Interviewer: This site on a DUF6036 domain-containing protein from the Bacteroidota/Chlorobiota group mixes hydrophobic side chains with exposed backbone. How can a nanobody cover the former while giving the latter hydrogen-bond partners?

The target is: MLSNEFKEFARLLNDQKVEYLLVGGYAVVLYGYVRYTGDIDFWINPTKKNAAKVVEVLNDFGFGSLDLGVEDFTKEDQIIQLGYPPNRIDIITSVTGLTFSDSYSNRNSFTIEGVAIQTISLEDLKKNKKASGRYKDLDDLENL

The starting nanobody is: EVQLVESGGGLVQAGGSLRLSCVASGIDYDWKNAAWYRQPPGNERDWVATILETAIGYADSVKGRFTVSRDNAKNTLYLQMNSLEPEDTATYYCWDVDNRIWGQGTLVTVSS

The predicted pose of the binder on its target:
Amino acid sequence: MLSNEFKEFARLLNDQKVEYLLVGGYAVVLYGYVRYTGDIDFWINPTKKNAAKVVEVLNDFGFGSLDLGVEDFTKEDQIIQLGYPPNRIDIITSVTGLTFSDSYSNRNSFTIEGVAIQTISLEDLKKNKKASGRYKDLDDLENL
Amino acid sequence: EVQLVESGGGLVQAGGSLRLSCVASGIDYDWKNAAWYRQPPGNERDWVATILETAIGYADSVKGRFTVSRDNAKNTLYLQMNSLEPEDTATYYCWDVDNRIWGQGTLVTVSS
Repeated sequence: MLSNEFKEFARLLNDQKVEYLLVGGYAVVLYGYVRYTGDIDFWINPTKKNAAKVVEVLNDFGFGSLDLGVEDFTKEDQIIQLGYPPNRIDIITSVTGLTFSDSYSNRNSFTIEGVAIQTISLEDLKKNKKASGRYKDLDDLENL
Repeated sequence: EVQLVESGGGLVQAGGSLRLSCVASGIDYDWKNAAWYRQPPGNERDWVATILETAIGYADSVKGRFTVSRDNAKNTLYLQMNSLEPEDTATYYCWDVDNRIWGQGTLVTVSS
């Protein structure tokens, strides 16, 4: 299910106590709609304190040369794409239709290949898919 | 044709335990990906737990009290429910993720 690269990144997020939620295609799979997904999406809490932890994770993971700082992770509507498919990691600061604090309070934890992953709730995943309204999102919603 | 049948429900006192079973028939013994859901009276179906080949997860409301497991030789999914609370009262359904098939449901009633 997860590449070694994705597992290492998630482990670093946990070790640094980053507040995050797994969203997108991998979350859909965890709730029972198996389909191909080529990237992994982490929604992070866009506070200064949390963003500093994210920057430390990026440095530890080997993305220190990308010149990313706290400000890149505290602005709304940001998507920071790391790498390329099939191993792309997306870090996002907003999810359509949701607020981080509410979704984080409702989070579910999955153990995926020995790694704990904090994951958006099924209710919030459906809410996001409905609000986004793209063809793929509506297909996911129909199968959840 | 795959069919899923849940069993093990019933009336139990708060603090008690139940073990639910879900038996698959018509499957070729490759039942890898499954989940438990529940539907409280008058409410929508809620996710309880997922067990995939390499992943396992629990709703926060049941974590530490419920354990999902499976016996591949018997094509059977289990939900061990401990420390039951009245809020756990629901019809419990198993879900075959790969074939997208629901079971028929088994009622669990937890009394005060």

Designer: We can compare each variant with the baseline, the best design so far. Every structure, and every gain or loss in binding, is a computational estimate rather than a measurement. Numbering is sequential along each chain, not an antibody scheme.

Initially, the binder's CDR2 loop runs beside the target strand from Asn108 to Ile112, while CDR3 meets the target loop around Tyr33. Binder framework residues Tyr37 and Trp47 both engage target Tyr31.

Interviewer: Take T54R/G57R. Binder Thr54 rests against target Glu113, their backbones hydrogen-bonded, and Gly57 grazes target Ser109 and Phe110. Do these substitutions leave binding unchanged?

Designer: No, predicted binding goes down, and no reliable pose emerges. Arginine may be too bulky beside the strand, but either substitution could be responsible.

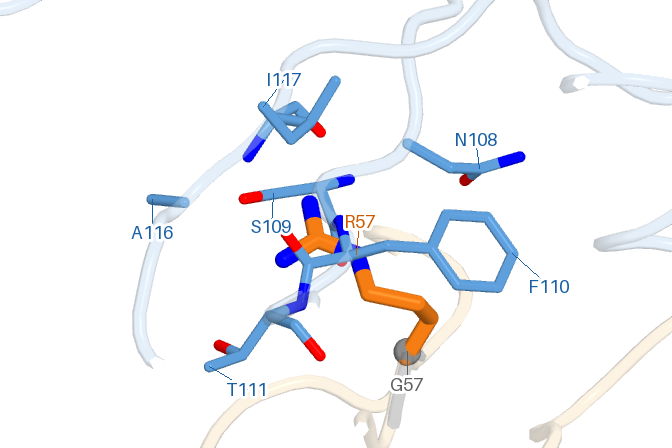
G57R overlaid on the earlier pose near target Ser109, Phe110 and Thr111, with the old side chain gray, the new one orange and target residues blue. Only one of the repeated predictions is pictured each time, with dashes for its possible hydrogen bonds; the description keeps to bonds found in a majority of the models.

Interviewer: G57I/W95H changes that glycine and binder Trp95, which brushes target Gly32. Might this variant bind more poorly?

Designer: Yes, poorer binding is expected. Its placement is uncertain, so crowding by the branched isoleucine is only a guess.

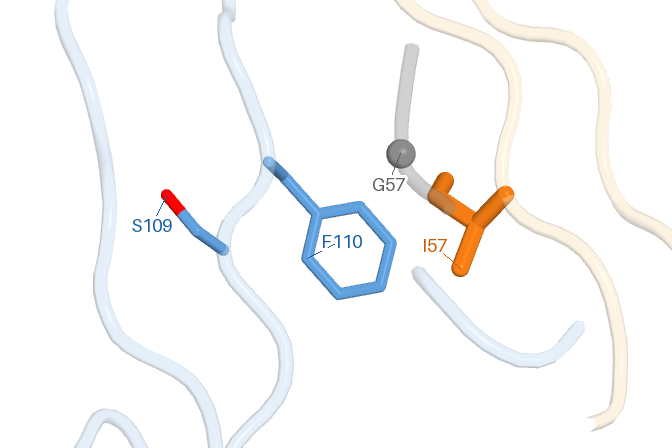
G57I with target Ser109 and Phe110.

Interviewer: Binder Ile56 shares a backbone hydrogen bond with target Thr111, while Tyr58 skims target Asn108 and Ser109. How does I56Y/Y58L affect the bound state?

Designer: It is predicted to be greatly stabilised, and this becomes the baseline. Tyr56 keeps the backbone bond and also lies against target Thr111, while Leu58 remains peripheral. The broad ring plausibly covers more of the strand, though the two substitutions are not separated.

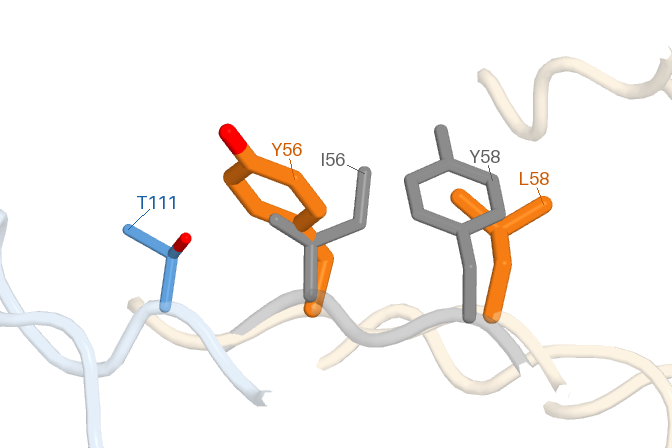
I56Y/Y58L with target Thr111.

Interviewer: Y56S/R100L replaces that ring and binder Arg100, which leans on target Tyr33. Does it make a weaker binder?

Designer: Yes, weaker in the prediction. Ser56 keeps only the backbone bond, and Leu100 hardly reaches target Tyr33. The lost packing probably outweighs a closer fit of binder Trp95 against target Gly32.

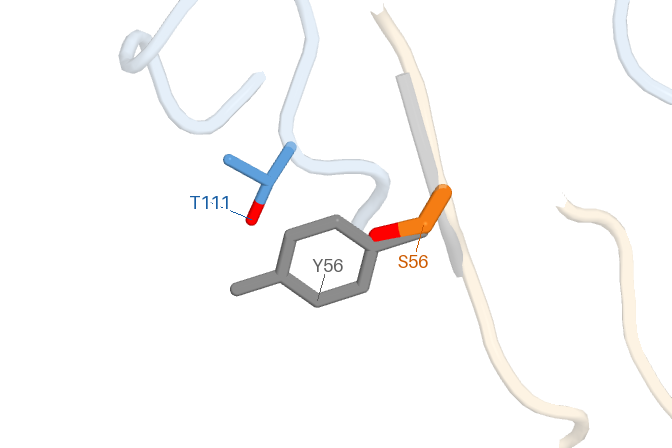
Y56S with target Thr111.

Interviewer: T54D/G57A changes the threonine on target Glu113 and the glycine by the strand. Say whether it hurts or helps.

Designer: It hurts predicted binding badly, leaving no dependable pose. Even a methyl group may be too much at binder position 57, though the aspartate could also repel the target glutamate.

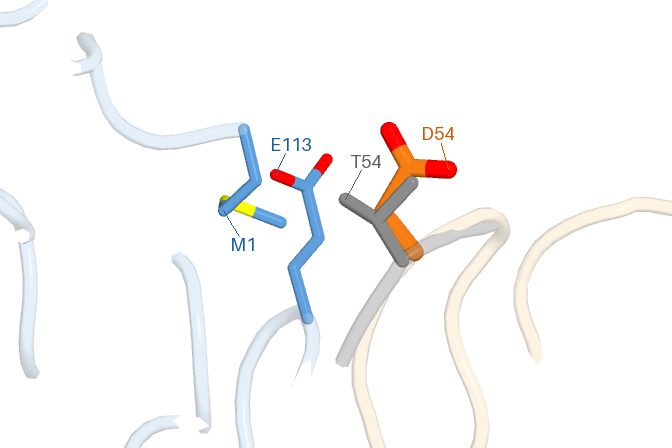
T54D with target Met1 and Glu113.

Interviewer: Binder Thr50 hydrogen-bonds to the backbone of target Leu30, and Thr54 to that of target Glu113. Does T50V/T54L leave binding unchanged?

Designer: No, computed binding falls. Val50 touches target Phe110 but has no hydroxyl for the old bond. Leu54 keeps its backbone bond and reaches target Met1. Elsewhere, binder Leu52 gains contact with target Leu30, and binder Leu58 and Lys63 with target Ser109. However, binder Tyr37 and Trp95 lose their bonds to the backbone of target Tyr31 and Gly32. The additions apparently cannot replace those polar anchors.

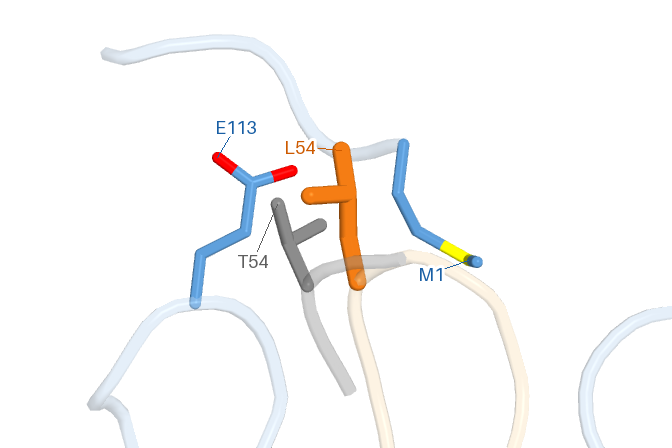
T54L with target Met1 and Glu113.

Interviewer: G57T/V97F alters the glycine near target Phe110 and binder Val97, which sits against target Gly32 and Val34. Would you expect poorer binding?

Designer: Yes, much poorer binding is expected, with no settled pose. Both substitutions add bulk where there may be little room.

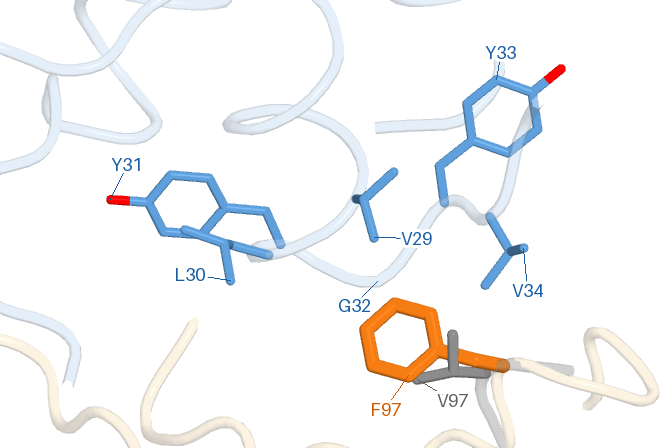
V97F overlaid on the earlier pose, with target Val29 through Val34.

Interviewer: T50K/G57D replaces the hydroxyl bonded to target Leu30 and the glycine by target Ser109. What happens to the bound state?

Designer: It is strongly destabilised in the prediction, and no contacts can be trusted. Burying charges without partners is one possible cost.

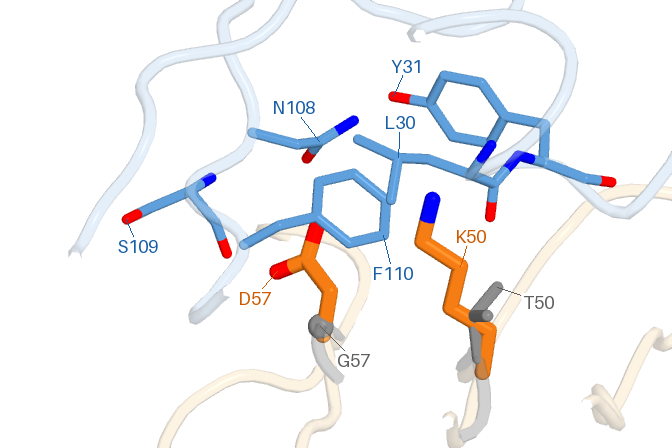
T50K/G57D overlaid on the earlier pose near target Leu30, Tyr31 and Phe110.

Interviewer: Binder Tyr56 covers target Thr111, and Arg100 meets target Tyr33. Does Y56T/R100N weaken the binder?

Designer: Yes, it is predicted to be far weaker, without a convincing pose. Shortening both side chains may remove support from two parts of the interface at once.

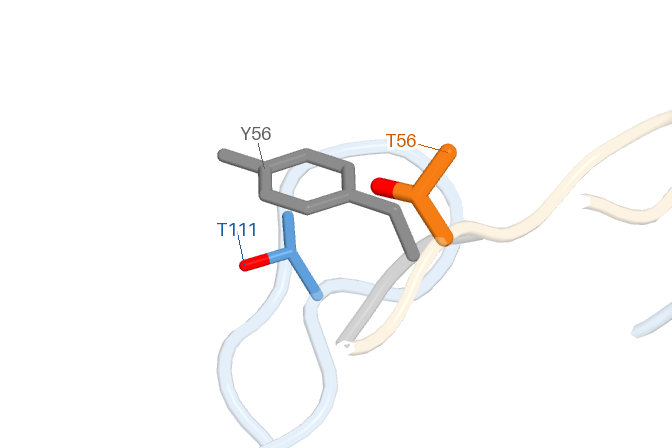
Y56T with target Thr111.

Interviewer: Binder Ala55 nestles against target Ile112, and Gly57 lightly touches the same strand. Does A55S/G57A hurt or help?

Designer: It hurts modelled binding severely, and the binder's position is unresolved. Adding a side chain at 57 is again suspect, although a hydroxyl beside the target's isoleucine may contribute.

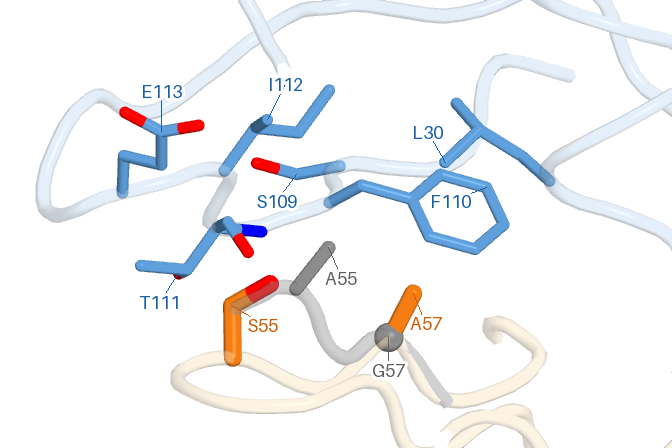
A55S/G57A overlaid on the earlier pose, with target Leu30 and Ser109 through Glu113.

Interviewer: T54D/D98S changes the threonine against target Glu113 and binder Asp98, which just reaches target Val34. Is binding unchanged?

Designer: No, predicted binding drops. Asp54 keeps the backbone bond and touches target Met1, but brings negative charge near target Glu113. Ser98 has no steady partner. Binder Leu52 gains contact with target Val29 and Leu30, and Arg100 with target Asn143, while binder Trp95 loses its bond to target Gly32. That loss may matter, but the contacts do not single out either substitution.

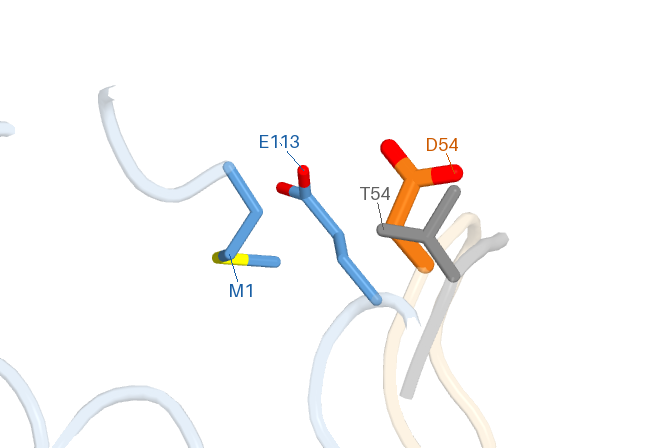
T54D beside target Met1 and Glu113.

Interviewer: T50S/G57R changes the threonine bonded to target Leu30 and the glycine grazing target Phe110. Might it bind more poorly?

Designer: Yes, far poorer binding is expected, with no credible pose. Serine retains a hydroxyl, so arginine seems the likelier cause.

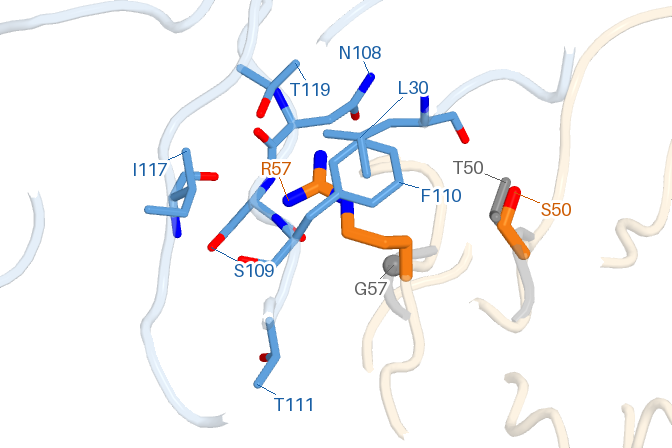
T50S/G57R overlaid on the earlier pose near target Leu30, Ser109 and Phe110.

Interviewer: A55S/R100E replaces the binder side chains touching target Ile112 and Tyr33. How would you characterise the effect on the bound state?

Designer: It is computed to be destabilised. Ser55 still meets target Ile112, but Glu100 only brushes target Tyr33 and Val34. Glutamate may give up the arginine's packing for nothing in return, or serine may suit its hydrophobic neighbour poorly.

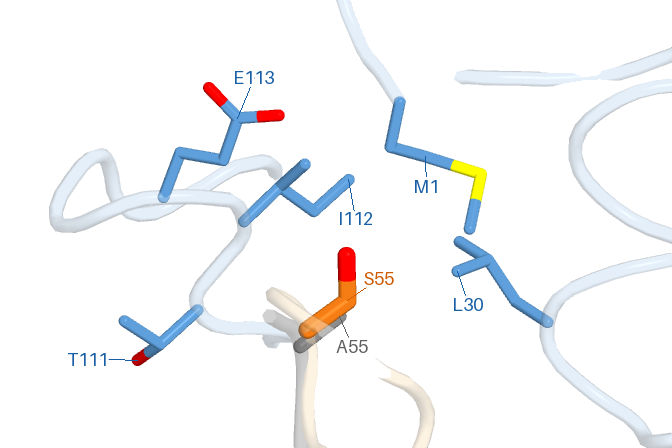
A55S with target Met1, Leu30 and Thr111 through Glu113.

Interviewer: Binder Thr54 lies on target Glu113, and Arg100 on target Tyr33. Does T54D/R100Q make a weaker binder?

Designer: No, a stronger one is predicted, and both substitutions are carried forward. Asp54 retains its contacts with target Glu113, despite their like charges, and now touches target Met1 and hydrogen-bonds to its backbone. Gln100 trades the tyrosine contact for a bond to the backbone of target Gly32. The new bonds plausibly explain the gain. Since T54D also appears in losing variants, its value may depend on what accompanies it.

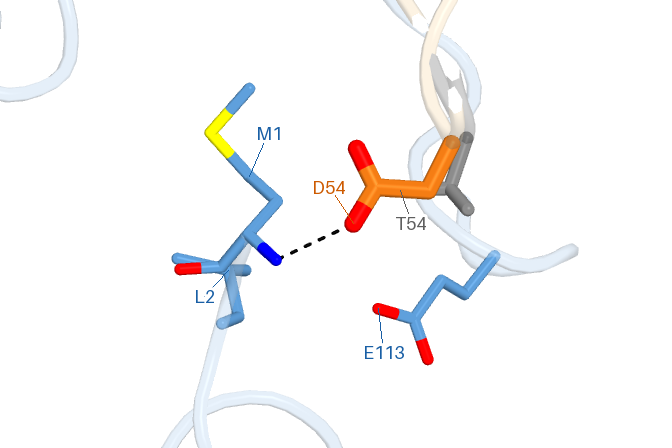
T54D with target Met1, Leu2 and Glu113.

Interviewer: Y56T/G57A replaces the ring on target Thr111 and the glycine beside target Ser109 and Phe110. Does that hurt or help?

Designer: It hurts greatly in the prediction, with no clear placement. Lost packing and crowding at the strand could compound each other.

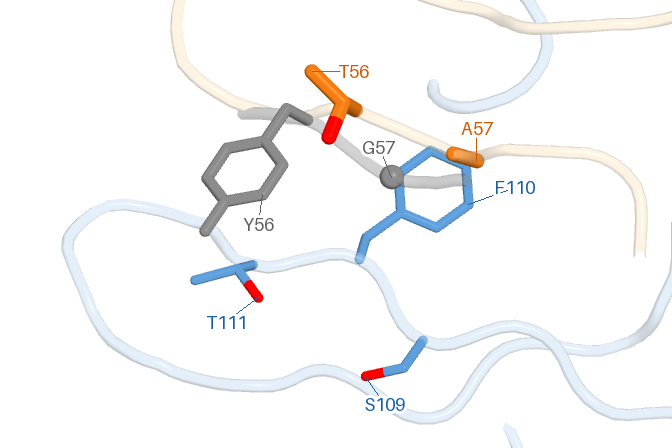
Y56T/G57A with target Ser109, Phe110 and Thr111.

Interviewer: Y56I/G57A alters those same strand contacts. Does it leave binding unchanged?

Designer: No, predicted binding falls steeply, and the pose is again undefined. Ile56 is compatible with a pose in the starting design, which points toward Ala57 as the obstacle.

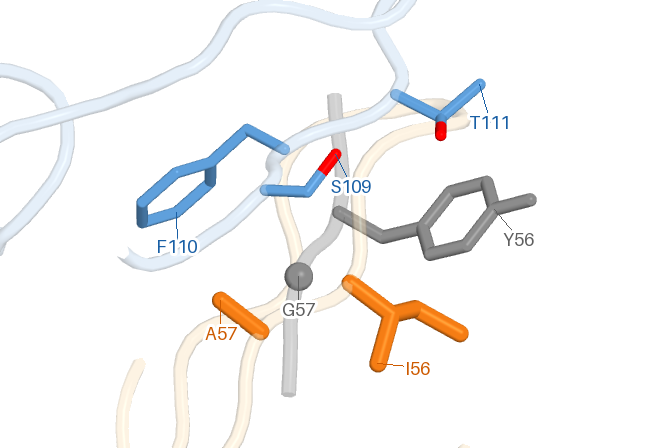
Y56I/G57A with target Ser109, Phe110 and Thr111.

Interviewer: T50N/G57V replaces the threonine bonded to the backbone of target Leu30 and the glycine next to target Ser109 and Phe110. Might this variant bind more poorly?

Designer: Yes, much poorer binding is expected, and no trustworthy pose appears. Branched valine may push CDR2 off the strand, and asparagine may not reproduce the threonine's bond.

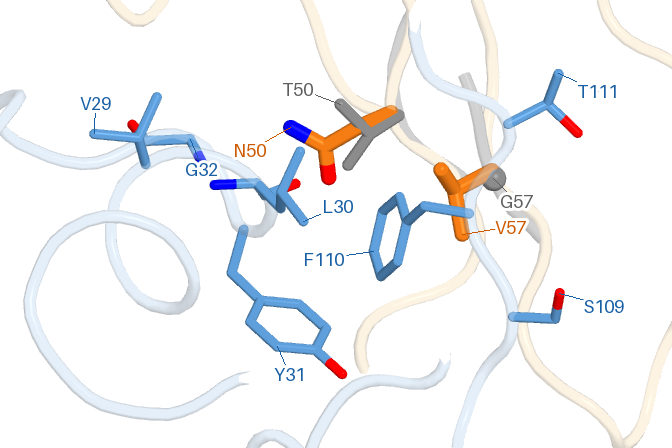
T50N/G57V overlaid on the earlier pose, with target Val29 through Gly32 and Ser109 through Thr111.

Interviewer: Binder Lys32, in CDR1, has no lasting target contact, and Leu58 skims target Asn108 and Ser109. How does K32D/L58Y affect the bound state?

Designer: It is predicted to be stabilised, and this variant becomes the baseline. Asp32 has no steady partner either, and the restored Tyr58 stays peripheral. Elsewhere, binder Gln100 gains contact with target Val34 and binder Trp102 bonds to the backbone of target Asn143, while the backbone of binder Asp60 loses its bond to target Asn108. Contacts at the substituted positions do not explain the gain.

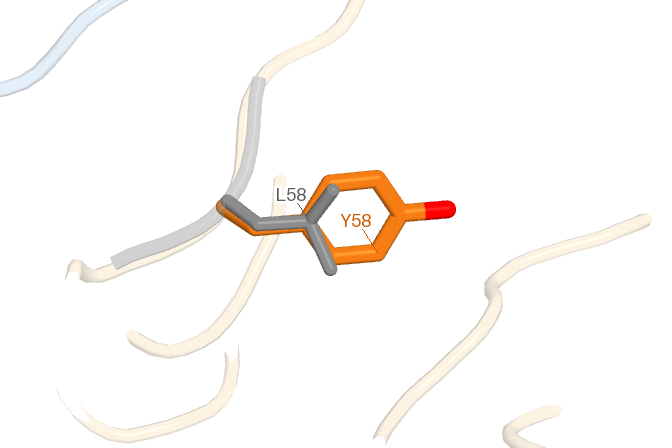
L58Y, with no target residue close enough to be drawn.

Interviewer: Which design is best overall?

Designer: That last one, carrying K32D/T54D/I56Y/R100Q relative to the start. It is predicted to bind far better than the starting nanobody, with a confidently modelled interface.

Its sequence is: EVQLVESGGGLVQAGGSLRLSCVASGIDYDWDNAAWYRQPPGNERDWVATILEDAYGYADSVKGRFTVSRDNAKNTLYLQMNSLEPEDTATYYCWDVDNQIWGQGTLVTVSS

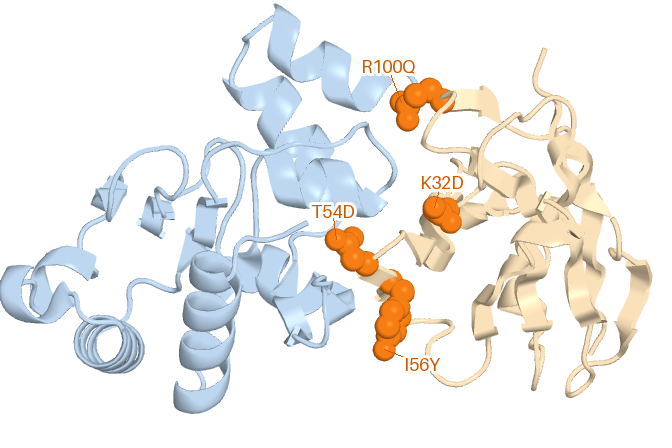
The final complex, with the target pale blue, the binder pale orange and the side chains that differ from the start as orange spheres.

Interviewer: What does this target want from a binder?

Designer: The predictions favor a CDR2 that lies close along the target strand: aromatic Tyr56 on target Thr111, small Ala55 against target Ile112 and Met1, and glycine at 57. Binder Asp54 bonds to the backbone of target Met1 and, in the final model, forms a salt bridge with target Arg35, which may offset repulsion from target Glu113.

They also favor side chains that hydrogen-bond to exposed target backbone: binder Thr50 to target Leu30, Tyr37 to target Tyr31, Trp95 and Gln100 to target Gly32, and Trp102 to target Asn143. Hydrophobic cover comes from binder Trp47 on target Tyr31 and Phe110, Leu52 on target Leu30, and Val97 on target Gly32.

Above all, they argue against a side chain at binder position 57, since every variant with one lacks a reliable pose. Removing the ring at 56 or replacing Thr50 also accompanies weaker predicted binding, though substitutions always come in pairs, so each of these preferences remains an inference.